# Reading a minibinder interface on an HNH domain protein

Target sequence: MAYKDKYDPRYRAARMRWYYANKSKHLEISNKIGHQKKDYLNRLKENPCVDCGKNFPFYVMDFDHRERNTKKFNVGRMIHEGWDRIKIEIEKCDVVCANCHRIRTFKGMAH

Starting binder: PSAKEMQEMQDRAFQMIDALLDGDVEKARSIAASEGELRLFQKFNRVVQRYNAGELTNSQTIEQLMDLIFDFLVEQAASQ

Folding the sequences together gives this model.
């Protein structure tokens, strides 16, 4: 299967057949690429709350910056950042449940 | 290469990509079974690095990784 170049119709036809035959793998990679950052962040939320020690589903858990003045970007924007930046920003956060996060916020406002 | 060997090369290529997307560069490298596959790993790694730096969209990343596999398999088939 030696082809003269990538514009060869036989190359293009073989490529199309190969892509179709591997459509399930293409989808697996596509899903992994599209969700890997979200999946990583959600797995970090599967640890117990740092404040109360209780376990909750990931969608109850928040990343809360220990020191607001070190914050480079919002948690909601993490999936749009490069991996190196995400890992640096995550190191600045505690994982807390929504109740403890709200308590932290109220106490910070009271000061 | 036999049909079985070609399938095994393809399977390893997908395993390398999977490991690289998990961030496990050493696991990805260890999957390579030949010098040609090690060069393929290096090409995959460069694409994933560009993706991680925000230089590639998800679609561009997928297309480049898949094309690298196909072109590698074409090259291997032609080398015999």
């Amino acid at each position: 299967m030696a082809y003269k170049d990538k514009y060869d119709p036989r190359y293009r036809a073989a490529r199309m057949r190969w892509y179709y035959a591997n459509k399930s793998k293409h989808l697996e990679i596509s899903n992994k690429i599209g969700h890997q950052k979200k999946d990583y962040l959600n797995r970090l939320k599967e640890n117990p709350c740092v404040d109360c020690g209780k376990n909750f589903p990931f969608y109850v858990m928040d990343f809360d910056h220990r020191e607001r003045n070190t914050k480079k970007f919002n948690v909601g924007r993490m999936i749009h950042e490069g991996w190196d930046r995400i890992k640096i920003e995550i190191e600045k956060c505690d994982v807390v449940c929504a109740n403890c996060h709200r308590i932290r916020t109220f106490k910070g406002m009271a000061h | 290469p036999s049909a079985k060997e070609m399938q095994e090369m393809q399977d390893r290529a997908f395993q390398m990509i999977d490991a690289l997307l998990d961030g496990d560069v050493e696991k990805a490298r260890s999957i390579a079974a030949s010098e040609g596959e090690l060069r393929l790993f290096q090409k995959f790694n460069r694409v994933v690095q560009r993706y991680n730096a925000g230089e590639l969209t998800n679609s561009q990343t997928i297309e480049q990784l898949m094309d690298l596999i196909f072109d590698f398999l074409v090259e291997q088939a032609a080398s015999q």

The target is an HNH domain-containing protein from Candidatus Daviesbacteria, possibly just one domain of it. The 80-residue binder rests mainly its helices 1 and 4 against a largely helical site, which includes the target's aromatic Y11, W18 and Y19, aliphatic I29 and I33, and basic R15 and K32.

All structures and outcomes here come from a predictive model, and real binding may differ. Each candidate is compared with the baseline, the best design so far. Substitutions are always in the binder.

## Helix 1 and the edges of the site

Q: Binder F14 lies against target W18, N22, K25 and I29, while D67 pairs with target R15 and hydrogen-bonds to Y19. What does F14G/D67E do?

A: It scores level with the baseline and is not kept. G14 only grazes target K25, while E67 forms salt bridges with K6 and R15. The added bridge may offset the lost ring, or neither change may matter much.

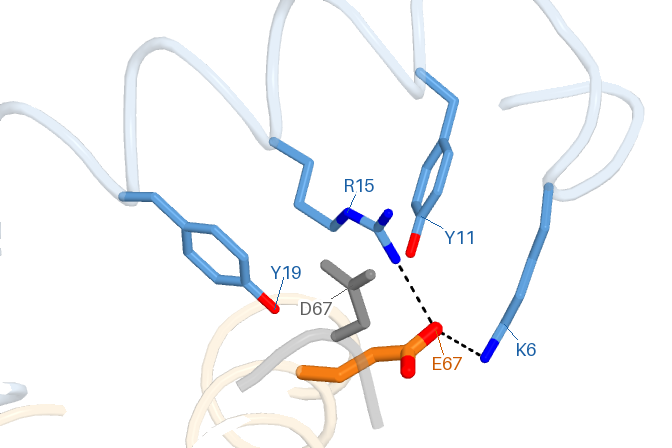
D67E near target K6, Y11, R15 and Y19, with the old side chain gray, the new one orange and target residues blue. Throughout, dashed lines are the polar contacts of just the one model drawn; the text counts only contacts that most of the models share.

Q: Binder Q10 hydrogen-bonds to target W18 and N22, and I17 touches I29. How does Q10W/I17L fare?

A: It ranks lower. W10 reaches target W18, N22 and K25, and L17 still meets I29, but binder F14 loses W18 and binder E63 loses its R15 bridge. The bulky indole or the reshaped position 17 may disturb neighboring contacts.

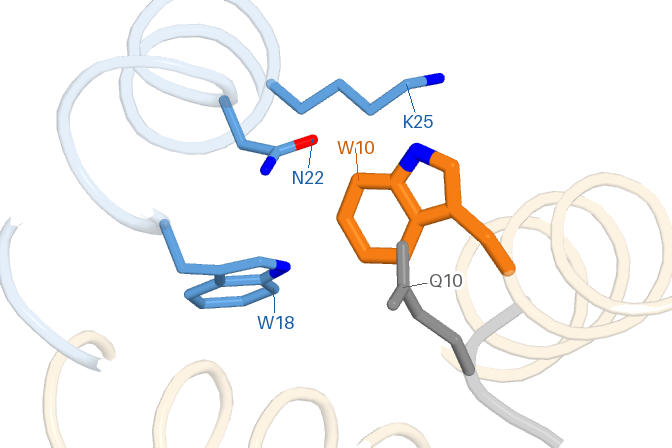
Q10W beside target W18, N22 and K25.

Q: Binder Y51 touches target I33 and hydrogen-bonds to its backbone; Q76 has no lasting partner. What follows from Y51A/Q76E?

A: The score is essentially unchanged, so the baseline stays. A51 just brushes target G82, E76 remains free, and binder D22 gains a hydrogen bond to target Q36. The tyrosine seems dispensable.

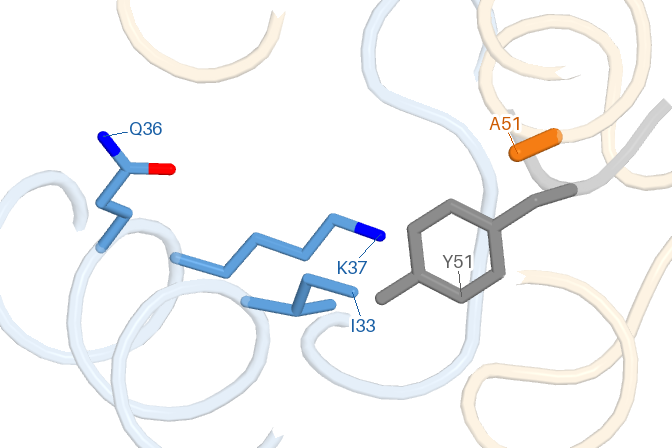
Y51A with target I33, Q36 and K37.

Q: Binder A77 skims target M1, and A78 touches A2. What about A77D/A78G?

A: This candidate ties and is set aside. Neither new residue holds a contact, suggesting that the tip of helix 4 contributes little.

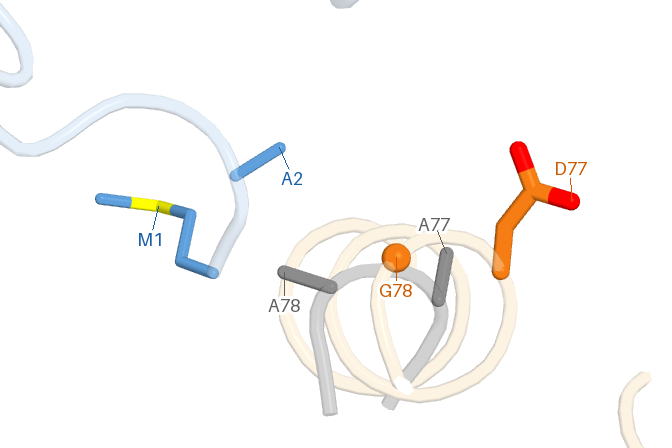
A77D and A78G near target M1 and A2.

## The flanks of target I33

Q: Binder L21 rests against target K32 and I33, and N58 against I33. How does L21V/N58D compare?

A: It is predicted to boost binding and becomes the baseline. V21 keeps both contacts and adds a backbone hydrogen bond to target Q36, while D58 forms a salt bridge with K37. Binder D22 also bonds to Q36, and Y51 shifts from I33 to K37 and G82. A compact side chain and a complementary charge plausibly help, though their shares cannot be separated.

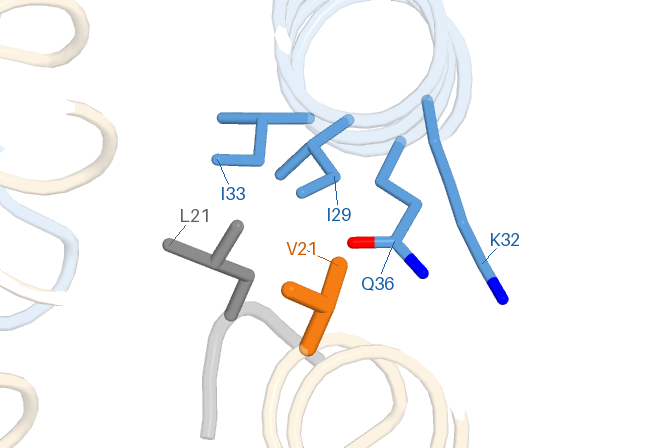
L21V among target I29, K32, I33 and Q36.

Q: Binder Y51 now hydrogen-bonds to target K37 and touches G82, while loop residue T57 has no stable contact. What happens with Y51A/T57N?

A: The pair is superior by the score and joins the baseline. A51 lightly touches target G82 and W83, and N57 has no partner. Neighboring binder N52, however, now lies against target W83, with a hydrogen bond between their backbones. Removing the ring may let the chains approach. Since Y51A was part of a tie earlier, T57N or the changed background may also matter.

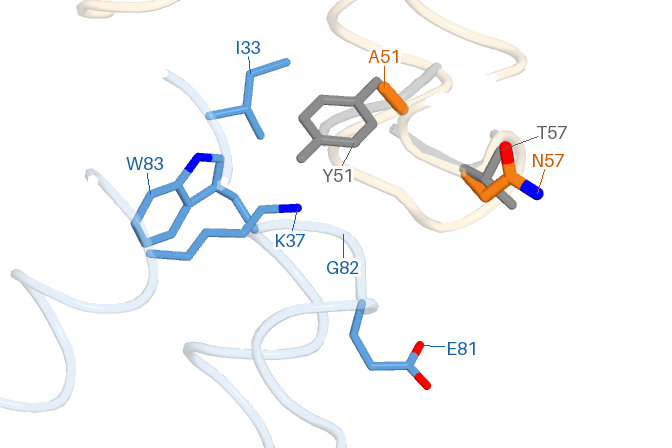
Y51A and T57N with target I33, K37, E81, G82 and W83.

Q: Binder D58 pairs with target K37, and I69 touches W18. Where does D58S/I69V land?

A: Below the baseline. S58 merely grazes target I33, while V69 still reaches W18. Losing the salt bridge is a likely cost, although the shorter valine may contribute.

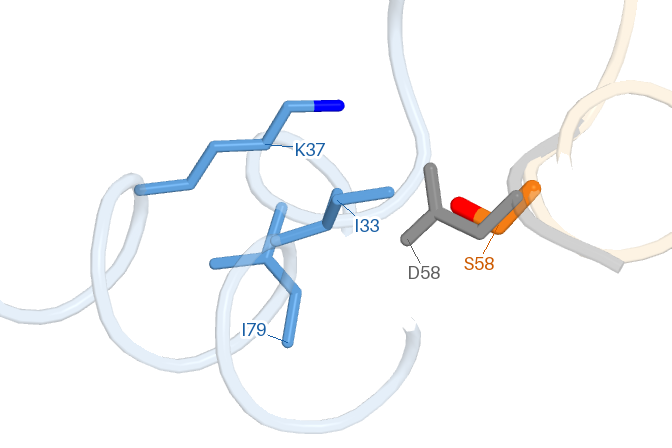
D58S near target I33, K37 and I79.

Q: Binder V21 contacts target K32, I33 and Q36, and V74 touches Y3. What is the effect of V21L/V74M?

A: It is predicted to destabilize the complex. L21 keeps the same partners and M74 adds target A2, so the contacts do not explain the drop.

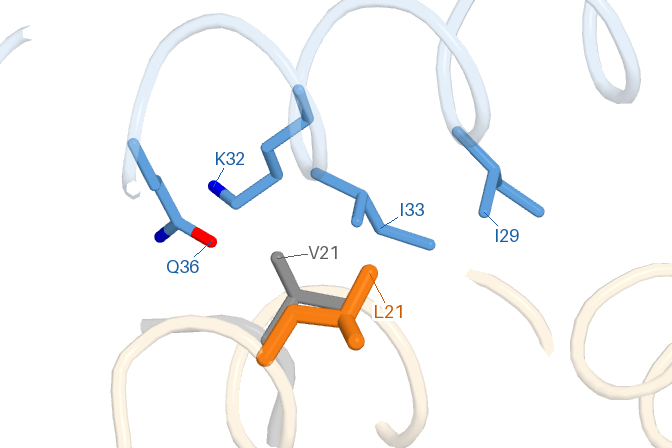
V21L with target I29, K32, I33 and Q36.

Q: And V21L/I69V, which changes that same valine along with the binder isoleucine against target W18?

A: This ranks lower too. Both positions keep their partners, but binder I17 loses target I29 and binder M66 loses N22. Leucine may be too long at 21, though each candidate testing that idea carries a second substitution.

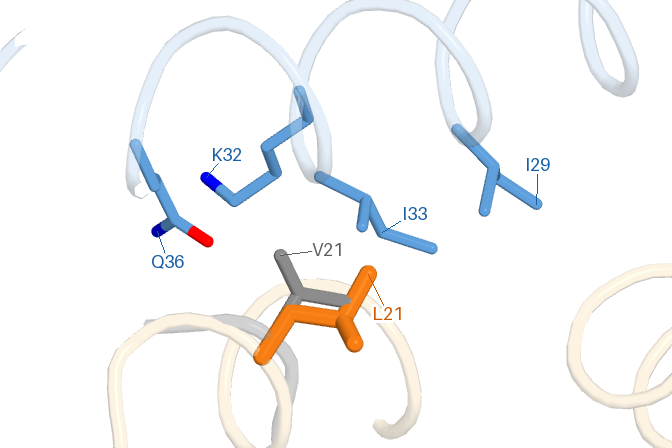
V21L facing target I29, K32, I33 and Q36.

Q: Binder I62 nestles among target H26, I29 and S30, and D58 bridges to K37. How does D58S/I62V do?

A: It is inferior by the score. V62 retains all its neighbors, whereas S58 gives up the bridge for a faint touch on target I33. Charge again looks useful at 58, but valine may also fill its space less well.

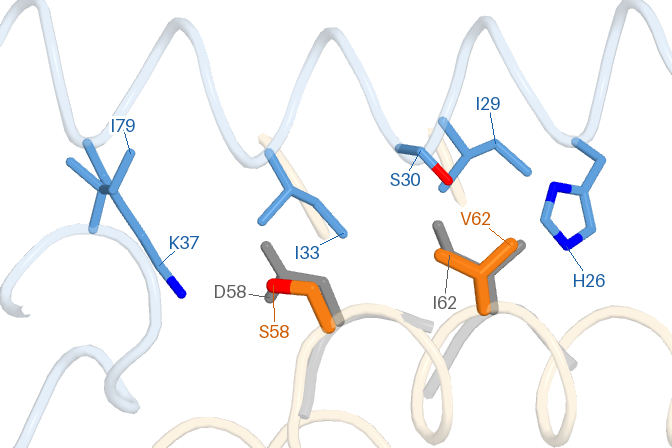
D58S and I62V with target H26, I29, S30, I33, K37 and I79.

## The aromatic patch and the region around target G82

Q: Binder M66 spans target W18, Y19, N22 and H26, and D67 pairs with R15. What comes of M66T/D67S?

A: The substitutions are predicted to diminish binding. Both new residues hydrogen-bond to target R15, but the salt bridge is gone, and T66 keeps only W18 and H26 of the old partners. Short hydroxyl side chains probably replace neither methionine's reach nor aspartate's charge.

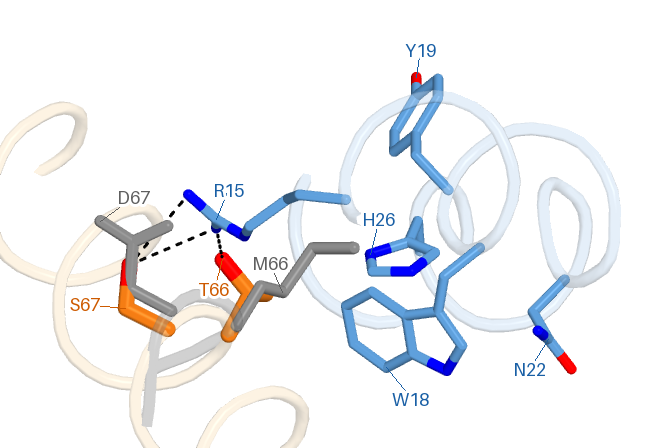
M66T and D67S beside target R15, W18, Y19, N22 and H26.

Q: Binder N52 rests on target W83 and makes backbone hydrogen bonds with W83 and D84; A77 skims M1. What does N52S/A77L bring?

A: It scores below the baseline. S52 has no persistent contact, and L77 still only skims target M1. Serine has the same backbone atoms, so the asparagine side chain may be what holds this segment in place.

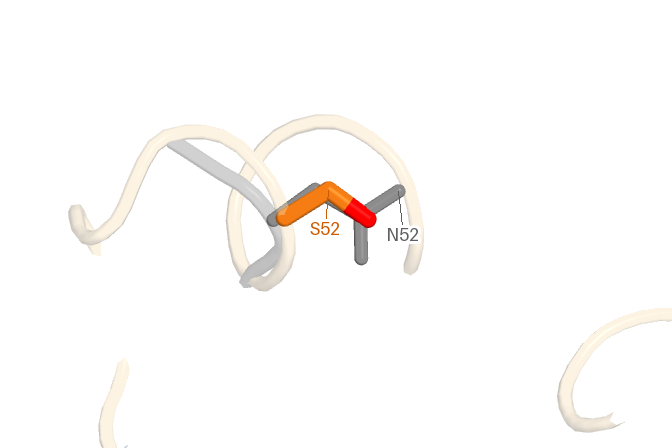
N52S, with the old binder laid onto the new pose and no target residue near enough to draw.

Q: Binder I17 touches target I29, and loop residue G54 brushes G82 and R85. How does I17T/G54N turn out?

A: It ranks lower. N54 gains hydrogen bonds to target E81 and the G82 backbone, but T17 nearly loses I29. Weaker hydrophobic contact, or the loss of a flexible glycine, may outweigh the new bonds.

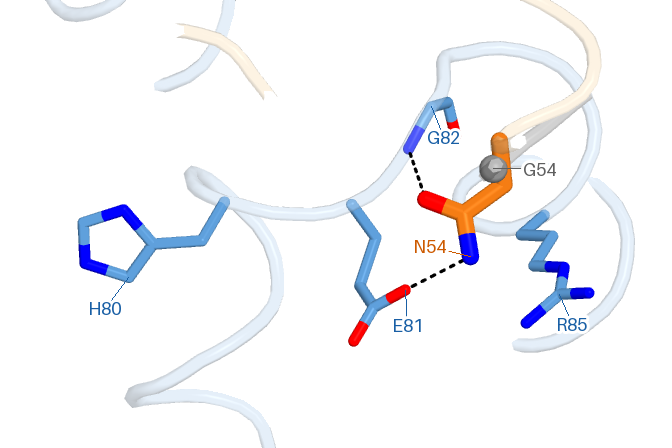
G54N near target H80, E81, G82 and R85.

Q: Binder F70 sits among target Y11, A14, R15 and W18, while A53 grazes D84 and R85. What about A53R/F70D?

A: The model predicts a less stable complex. R53 adds no firm contact, D70 only brushes target W18 and N22, and binder F14 loses W18 and I29. A small charged group is probably a poor replacement for a ring in this aromatic patch.

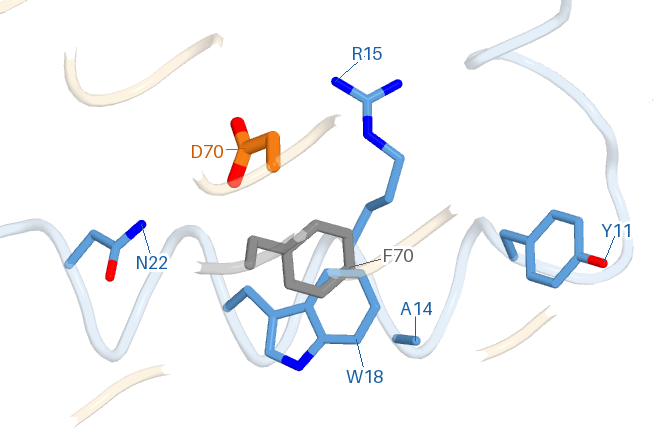
F70D with target Y11, A14, R15, W18 and N22.

Q: Binder A51 lightly touches target G82 and W83, and E63 is marginally in contact with Y19. How does A51V/E63Y compare?

A: It scores below the baseline. Y63 settles against target Y19 and H26, but V51 holds no contact and binder N52 loses W83. As with tyrosine earlier, a larger residue at 51 may obstruct that close approach.

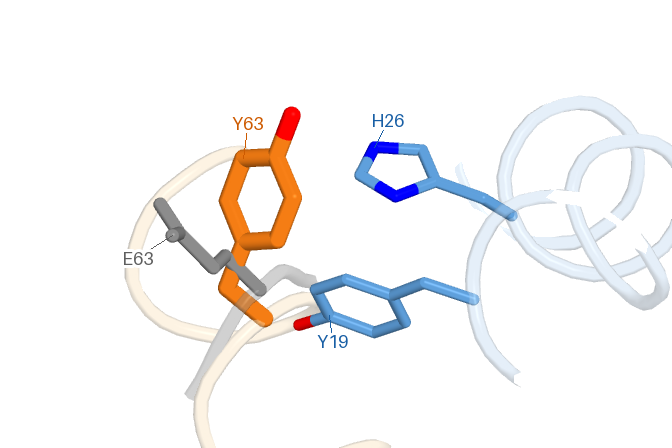
E63Y beside target Y19 and H26.

## Along the target's helical face

Q: Binder Q10 hydrogen-bonds to target W18 and N22, and A77 grazes M1. What does Q10M/A77E do?

A: It ranks alongside the baseline and is not adopted. M10 touches target W18 without hydrogen bonding, and E77 has no partner. Glutamine's polar bonds appear replaceable.

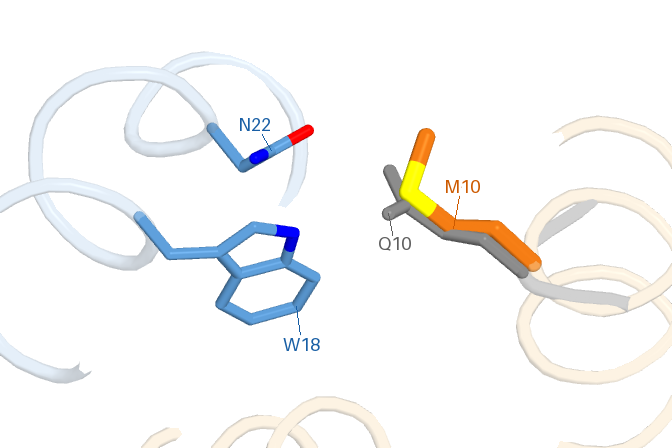
Q10M next to target W18 and N22.

Q: Binder V21 meets target K32, I33 and Q36, while E63 just reaches Y19. What follows from V21A/E63R?

A: The score holds steady, and the baseline stands. A21 keeps only target K32, R63 lies against M16 and Y19, and binder D71 gains a salt bridge with R15. Gains may balance losses, or position 21 may tolerate shrinking better than growing.

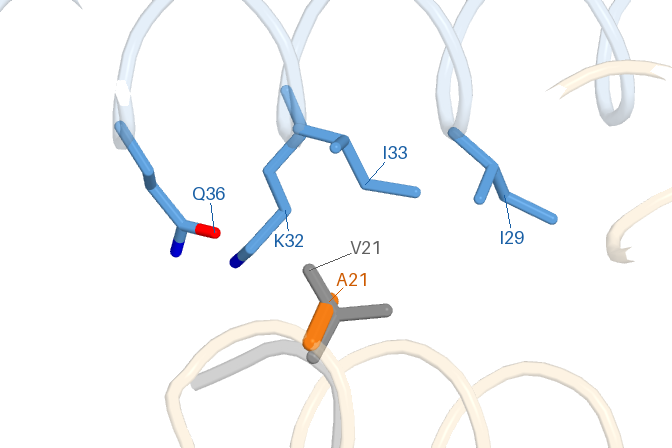
V21A with target I29, K32, I33 and Q36.

Q: Binder I17 rests against target I29, and A53 skims D84 and R85. Where does I17V/A53R fall?

A: It is inferior by the score. The contacts are essentially unchanged and offer no explanation. Every replacement at 17 has come in a lower-ranking pair, but so has A53R.

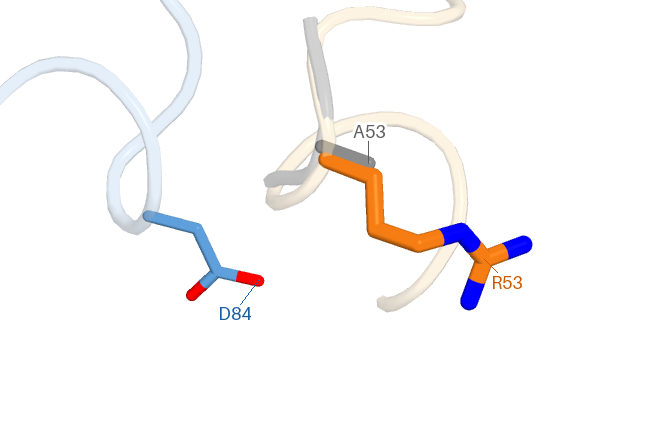
A53R near target D84.

Q: Binder D58 pairs with target K37, and I62 contacts H26, I29 and S30. What is the result of D58N/I62V?

A: Predicted binding diminishes. V62 keeps its partners, while N58 trades the salt bridge for contact with target I33. Asparagine resembles aspartate in size, which points to charge, although I62V may share the cost.

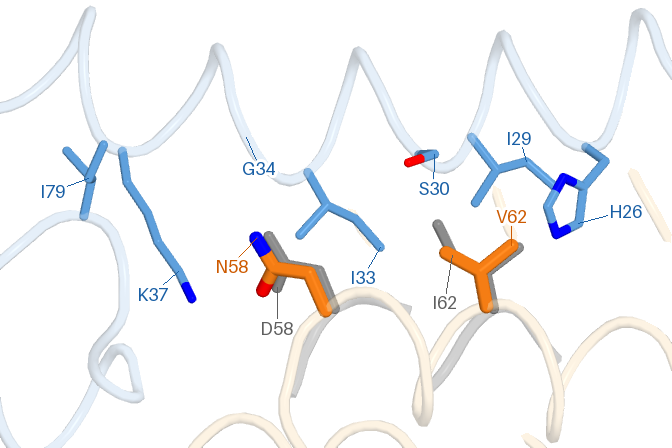
D58N and I62V with target H26, I29, S30, I33, G34, K37 and I79.

## What the target wants

The best design carries L21V/Y51A/T57N/N58D. It ranks higher than the start, and its interface is predicted with confidence.

Final binder: PSAKEMQEMQDRAFQMIDALVDGDVEKARSIAASEGELRLFQKFNRVVQRANAGELNDSQTIEQLMDLIFDFLVEQAASQ

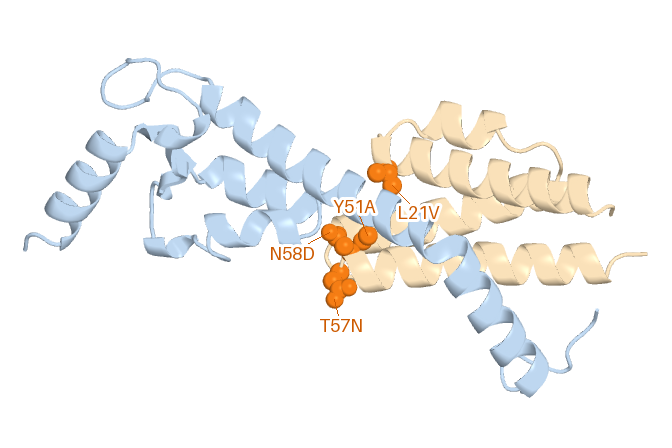
The final complex, with the target pale blue, the binder pale orange and side chains that differ from the start as orange spheres.

Because substitutions came in pairs, preferences at single positions are inferences. The predictions favor a hydrophobic core, with an aromatic ring at binder position 70 and a long nonpolar side chain at 66 around target W18. They also favor keeping isoleucine at binder 17 and 62, beside target I29, and at 69, beside W18.

Around that core, they favor acids facing the target's basic residues: binder D58 with K37, and aspartate or glutamate at 67 with R15. Binder D18 and D22 pair with target K32, though neither was varied. Compact residues suit binder 21 and 51, and N52 appears to secure the backbone contact with target W83 and D84. Binder 10, 14 and 76 to 78 look more forgiving.

The predictions argue against neutralizing binder 58, putting short polar residues at 66 or 70, and enlarging 21 or 51. Extra contacts at the rim are not expected to help if they come at the expense of the core or the W83 contact.